# Interface mutations in a minibinder against a Streptomyces RICIN domain-containing protein

The starting design was an 88-residue minibinder set against a RICIN domain-containing protein from Streptomyces, possibly a single domain of it. All structures and binding effects described here were predicted by computation, and none was measured in a laboratory.

Target sequence: MNNHSGKCLTVQGASKADNATVNQYRCVGARNQQWAVERGGGDPSLGTLVLRNVNSGKCLTVHGGAAKGARLDQYDCIAGTNQSFSYLPVALRHTPLYAHPLTAKLAVDVQGASTADNAPVILWRDNHNSNQRWDITRHP

Starting design: SYLIKIIKFFYKMMKTDSIEELKKIEDEAHDEFIKFLEENYYKDDKGIFYKPKKDPKLNRLTARLFRRLLANIDEKIQKLKEEEKKKQ

A model of the two together, with the target as the first chain:
Amino acid sequence: MNNHSGKCLTVQGASKADNATVNQYRCVGARNQQWAVERGGGDPSLGTLVLRNVNSGKCLTVHGGAAKGARLDQYDCIAGTNQSFSYLPVALRHTPLYAHPLTAKLAVDVQGASTADNAPVILWRDNHNSNQRWDITRHP
Amino acid sequence: SYLIKIIKFFYKMMKTDSIEELKKIEDEAHDEFIKFLEENYYKDDKGIFYKPKKDPKLNRLTARLFRRLLANIDEKIQKLKEEEKKKQ
């Protein structure tokens, strides 16, 4: 759940296809808004995770290269760098989701801090604002 | 030593209740964490840090402490934002 809008990461139209867009949408308990948290690649001390969509079995994925404005979609879980995100250790609450490489300082962001349904989910420079912070364990 | 830097960052964050100053401290701590990883971890061809180069117990502890520091700064920012909302 996004900390600014209270909305959920959602695969648009409940698609099961590769490259289907991920946006935010009001949390309705639907399977396309439910994500299984799995351990990501990298050293265990660094807190990486993979998000597998319950509806499609596919993974949250950065479309293209990790750059400002890059869109997020779903794609087959291939243990790709663009499917692995770093989180902070206190809890899966109020956490950023940092893309790789970490040197880019890019976090999963709701574009423009929008509170609207279907607002794009993108990568953006970490600015510590609540539209770049997520509760992962609190929502269906 | 990076452990001394981590302690200094904890001290800085405890001295201030300014959200803007805390964001700056978090940014600086994040940069030091990246510098630490580049120096002390092997990185794969895709940019993921996957294994300490040496001293795995010390380097893993240091990494966990950096992540704890970043989390604590972020928590303080959120707490202060909540306090500002209650005063309005």

The binder lay mostly across target loops. Its helix 2 ran from target H128 past Y98 and K105 to L102 and L46. Its two strands met the target around D43 and T81, while helix 3 stretched from target S45 across L88 to R133. Each round mutated the working design, meaning the best design up to that point.

## The two helices facing the target

Round 1 made K81L in helix 3, where the lysine only grazed target H128, N129 and S130. The ranking was essentially unchanged, and the starting design was retained. The leucine found no lasting contact, suggesting that a hydrophobic side chain had little to gain there.

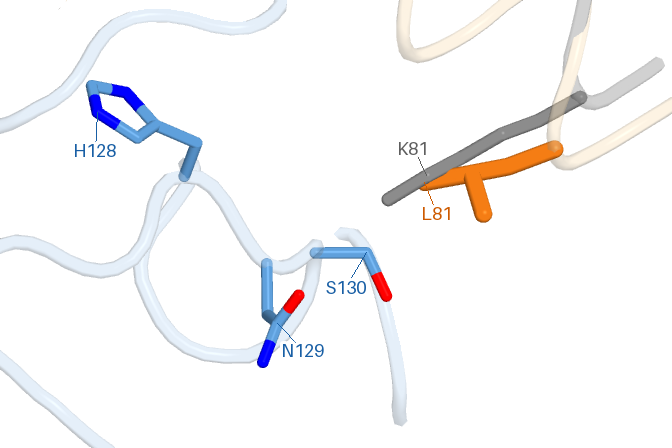
K81L is shown beside target H128, N129 and S130, with the old side chain in gray, the new one in orange and target residues in blue. Here and below, any dashes link polar atoms that lie close in one sampled model; the text follows the consensus of the predictions, so the two can differ.

Round 2 combined H30F and K51G. The histidine had rested on target Y98 and K105, and the lysine had brushed target D43. The pair ranked better and became the working design. F30 kept both partners and added target L102, while G51 remained marginal. A more hydrophobic ring plausibly suited this aromatic and aliphatic patch, although neither mutation was tested alone.

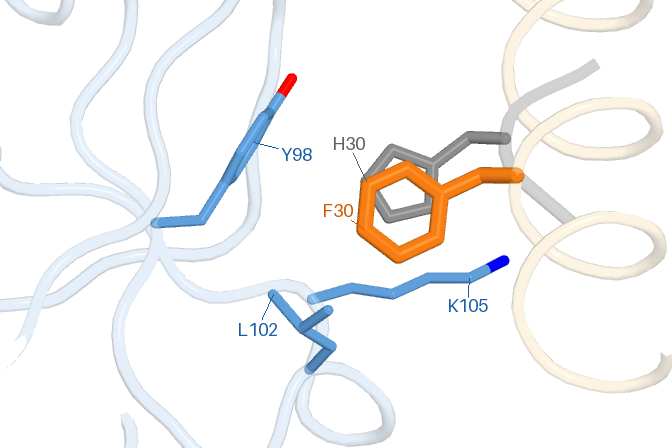
H30F is shown with target Y98, L102 and K105.

Round 3 paired I34F, at a contact with target L102, with K46A, at the fringe of target T81. The predicted effect was negative. F34 reached target L102 and T103, and A46 stayed peripheral, but binder F33 and L70 lost their packing on target L46 and L88, respectively. The larger ring may have disturbed the seating of the helices.

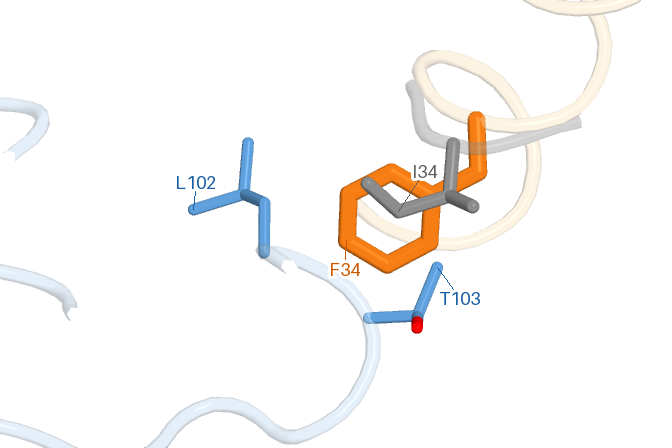
I34F is shown with target L102 and T103.

Round 4 introduced F33I and D74W. F33 had lain against target L46, while D74 had hydrogen-bonded to target H128 and formed a salt bridge with R133. The modelled interaction got weaker. I33 made no stable contact, and W74 packed against target H94 and R133 without the polar bonds. Binder K81 also lost its hydrogen bonds to target H128 and N129. The new packing probably failed to repay these losses, though either mutation could have been responsible.

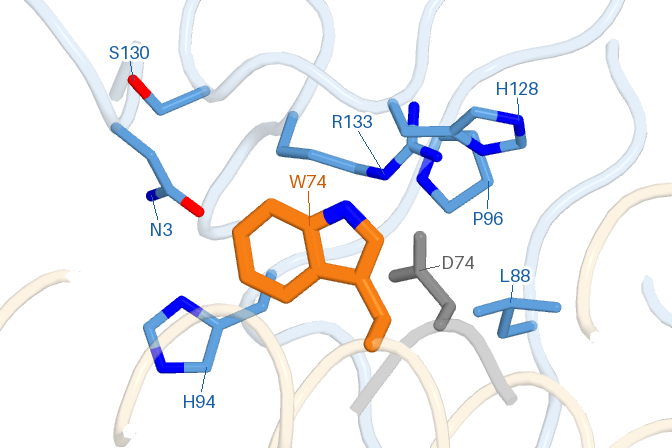
D74W is shown with target H94, H128 and R133.

Round 5 made E26F, replacing a glutamate that touched target H128 and sat near the like charge of D126. The mutation was computed to be favorable and was carried forward. F26 preserved the H128 contact, so the likely benefit was relief of charge repulsion by a side chain that could still pack.

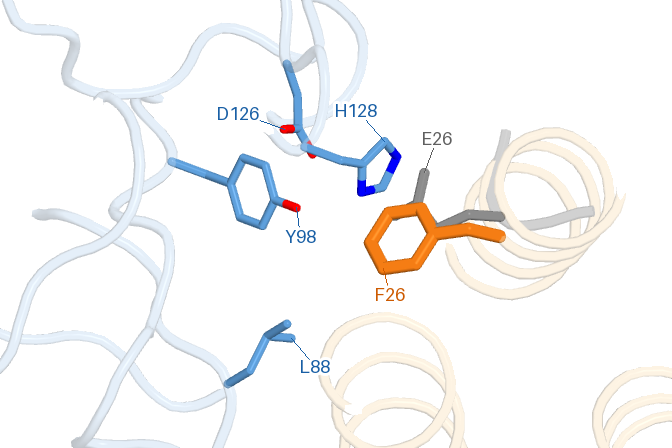
E26F is shown with target L88, Y98, D126 and H128.

## Strand 2 and the adjoining loop

Round 6 combined K46D and I48M. Both original residues touched target T81, and I48 also met H100. The variant was superior by the score and became the working design. Those contacts persisted, M48 extended to target G41 and G42, and binder G51 gained a backbone hydrogen bond to target D43. The longer, flexible methionine may have fitted the glycine-rich loop more closely, but its share was not separated from that of D46.

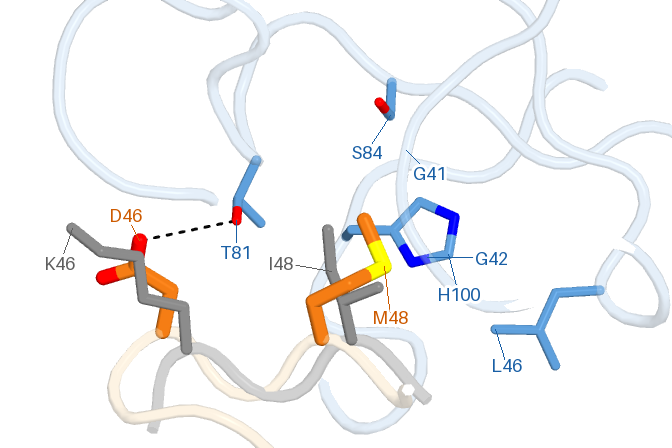
I48M and K46D are shown with target G41, G42, T81 and H100.

## Helical positions at and away from the contact surface

Round 7 made K23I, next to target H128, and A71S, next to target P89 and V90. The predicted effect was neutral, and neither was kept. I23 still touched H128, while S71 lay against target L88 and P89, apparently an even exchange.

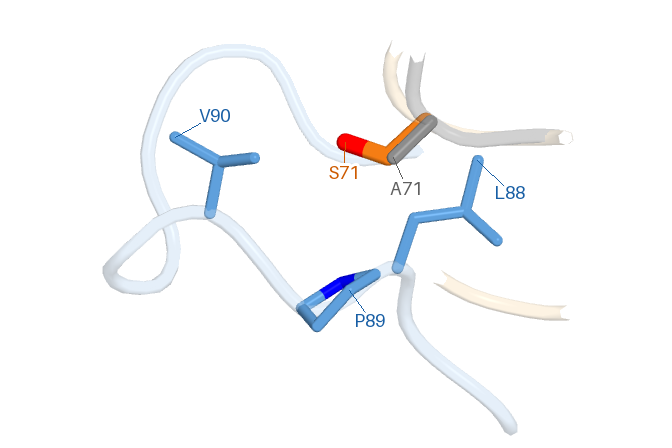
A71S is shown with target L88, P89 and V90.

Round 8 introduced F26K and F30R. F26 had covered target L88 and H128, and F30 had covered target Y98 and K105. The pair ranked worse. K26 gained a salt bridge with target D126 and a hydrogen bond to Y98, but R30 placed positive charge near target K105 and R125, and binder D27 lost its bridge to K105. Repulsion and lost aromatic packing probably outweighed the new bonds.

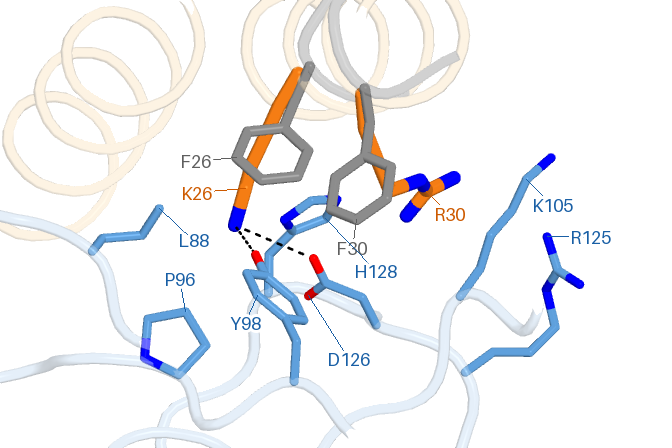
F26K and F30R are shown with target Y98, K105, R125, D126 and H128.

Round 9 tested R67K. The arginine had hydrogen-bonded to the backbone of target L46 and Y87 and leaned on L46 and P89. The modelled interaction held level, and R67 stayed. Lysine preserved the backbone bonds, which may explain why losing the P89 contact mattered little.

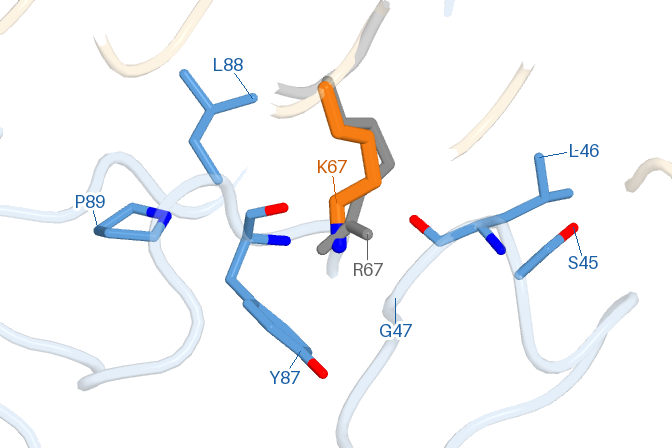
R67K is shown with target L46, Y87 and P89.

Round 10 made F9R in helix 1, at a position without persistent target contact. The result was inferior by the score. R9 did not engage the target either, yet contacts rearranged elsewhere, and binder D27 and Y41 lost their bonds to target K105 and S45, respectively. No direct contact explained the result, although an effect on the binder's own fold was possible.

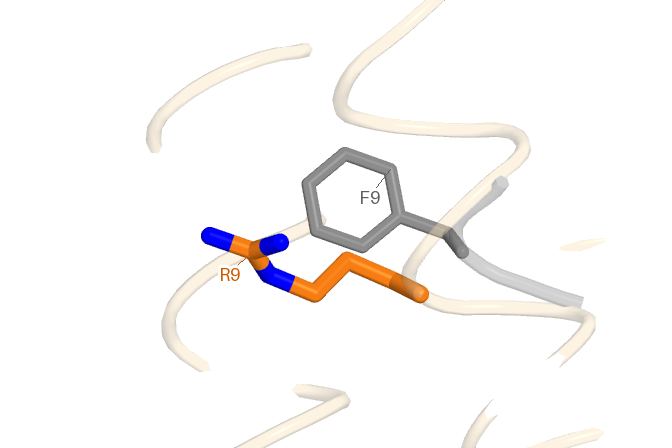
F9R is shown with no target residue close enough to be drawn.

In round 11, K23Q replaced the lysine lying against target H128. The ranking hardly moved, and the working design stood. Glutamine kept that contact, suggesting that it did not require a positive charge.

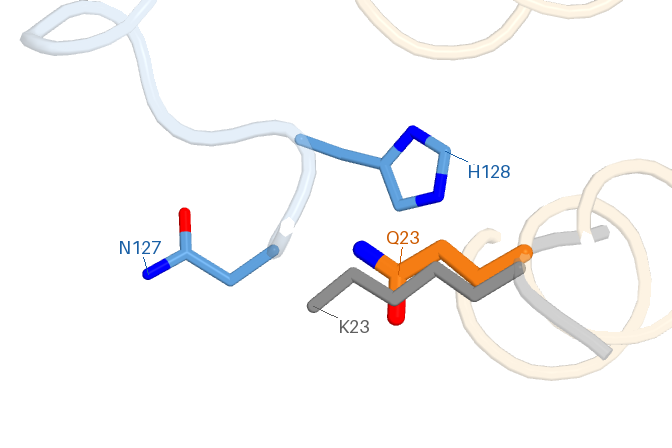
K23Q is shown with target N127 and H128.

Round 12 joined M13L, at a helix 1 site with no regular target partner, to K23I, beside target H128. The pair was computed to be neutral and was not adopted. L13 remained out of contact and I23 packed against H128, again indicating a tolerant position 23.

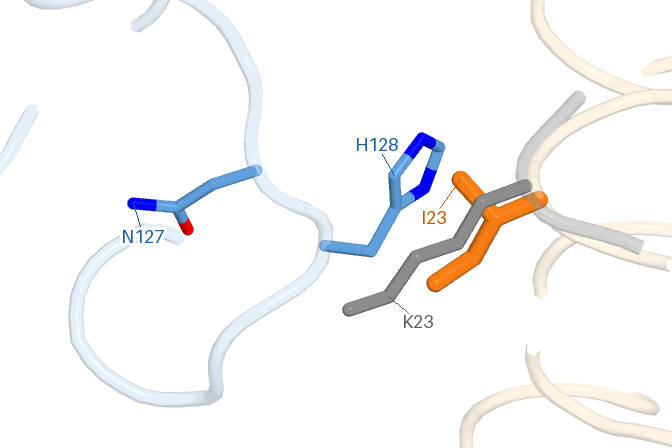
K23I is shown with target N127 and H128.

Round 13 made L70Q in helix 3, where the leucine rested on target L88. The modelled interaction got far weaker. Q70 touched target P96 instead, and the binder shifted on the target. Binder F26 lost target L88, which now met binder F66 and R67, and R67 lost its bond to the target L46 backbone. The leucine probably served as a hydrophobic anchor that a polar amide could not replace.

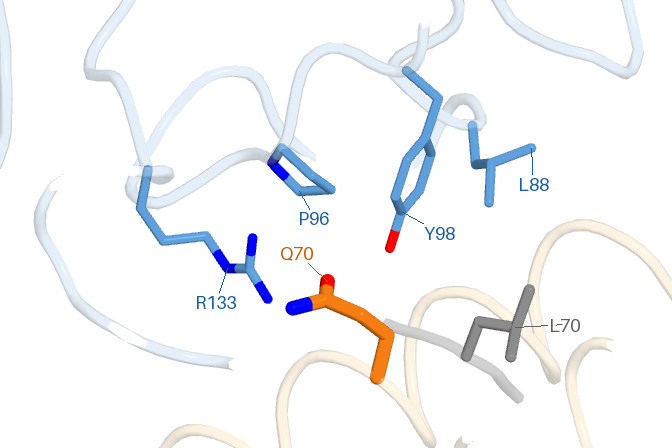
L70Q is shown with target L88, P96, Y98 and R133.

## Around target D43, L46 and K105

Round 14 tested R60K at an arginine that formed a salt bridge with target D43 and packed against D43 and S45. The variant ranked about equally, so R60 was retained. Lysine kept the bridge and the S45 contact, suggesting that positive charge was the relevant feature.

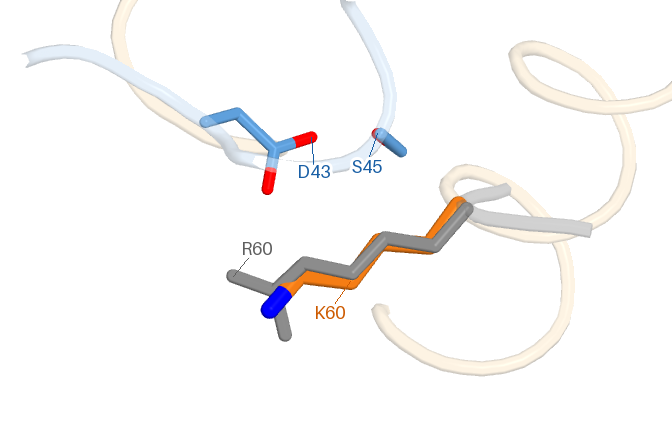
R60K is shown with target D43 and S45.

Round 15 made M48N, replacing the methionine that spanned target G41, G42, T81 and H100. This was computed to be unfavorable. N48 only skimmed T81 and H100, and the backbone hydrogen bond between binder F49 and target D43 disappeared. The shorter, polar side chain seemed unable to hold the strand against the target.

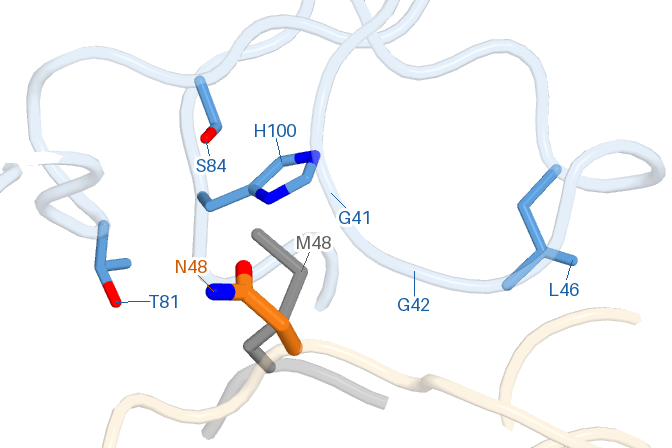
M48N is shown with target G41, G42, T81 and H100.

Round 16 combined D31K and R67I. D31 had formed a salt bridge with target K105, and R67 had bonded to the backbone of target L46 and Y87. The predicted effect was negative. K31 had no stable partner, and I67 packed against target L46 and P89 without hydrogen bonds. Either loss of polar contact could have accounted for the decline.

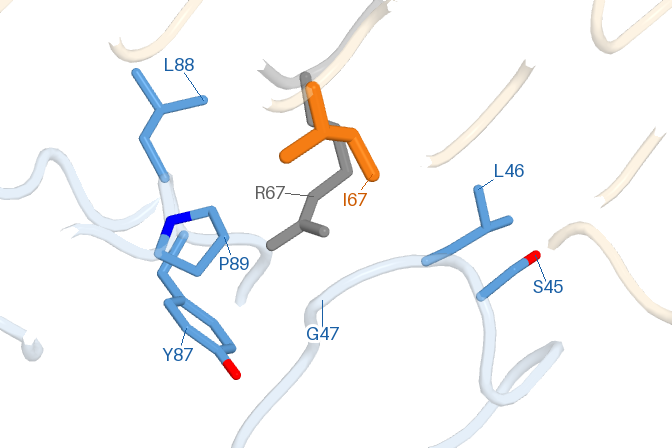
R67I is shown with target L46, Y87 and P89.

Round 17 made D46K, at the contact with target T81, and F49Y, at the backbone pairing with target D43. The score did not clearly distinguish the variant from the working design, which stayed. Both contacts survived, and Y49 added packing on target L46. The charge at binder position 46 therefore seemed unimportant, unless the two mutations offset each other.

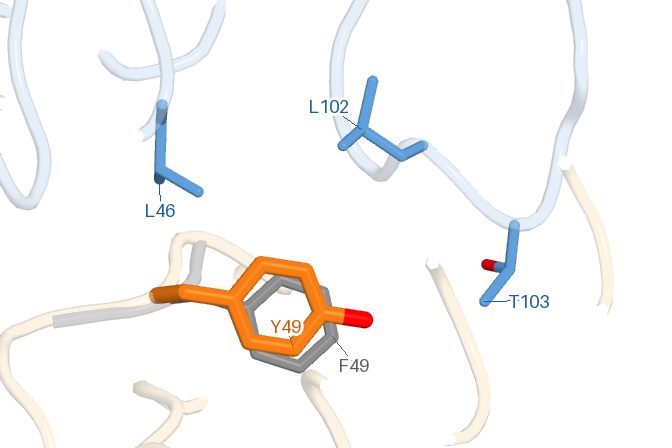
F49Y is shown with target L46, L102 and T103.

Round 18 paired D31G, at the salt bridge to target K105, with Y50L, where the ring lay on target G42. The variant ranked worse. G31 lost the bridge, L50 scarcely reached target G42 and D43, and binder G51 lost its backbone bond to D43. Glycine may also have destabilized helix 2, but the contributions could not be separated.

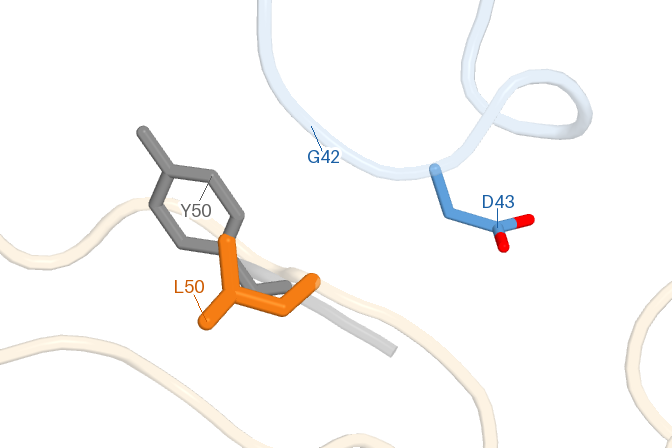
Y50L is shown with target G42 and D43.

## The interface as a whole

The best design emerged from round 6. It carried E26F, H30F, K46D, I48M and K51G, ranked far better than the start, and had a confidently predicted interface.

Final design: SYLIKIIKFFYKMMKTDSIEELKKIFDEAFDEFIKFLEENYYKDDDGMFYGPKKDPKLNRLTARLFRRLLANIDEKIQKLKEEEKKKQ

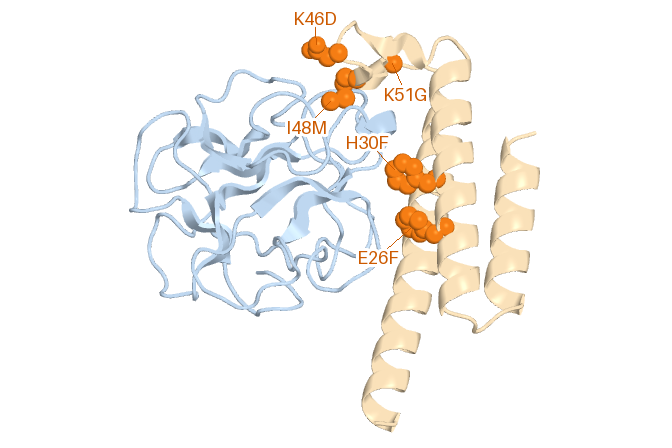
The final complex is shown with the target in pale blue, the binder in pale orange and side chains that differ from the start as orange spheres.

The predictions favored hydrophobic packing at a few binder positions: L70 on target L88, F26 against target L88 and H128, and M48 across target G41, G42, T81 and H100. Binder F30 on target Y98 and K105 fitted this pattern, though its evidence came from paired mutations.

Around these sites, the favored designs placed acidic binder residues D27 and D31 opposite target K105, and D74 opposite target R133. Arginine or lysine served at binder position 60, facing target D43, and at position 67, donating hydrogen bonds to the target backbone. Strand 2 stayed close enough for backbone bonds to target D43, while binder position 23 accepted varied side chains.

The predictions argued most strongly against a polar replacement for binder L70, and also against a short polar residue at 48, an acid at 26 and arginine at 9. With less certainty, paired mutations argued against positive charge at 30, bulky rings at 34 or 74, and removal of the acid at 31, the ring at 50 or the hydrogen-bond donor at 67.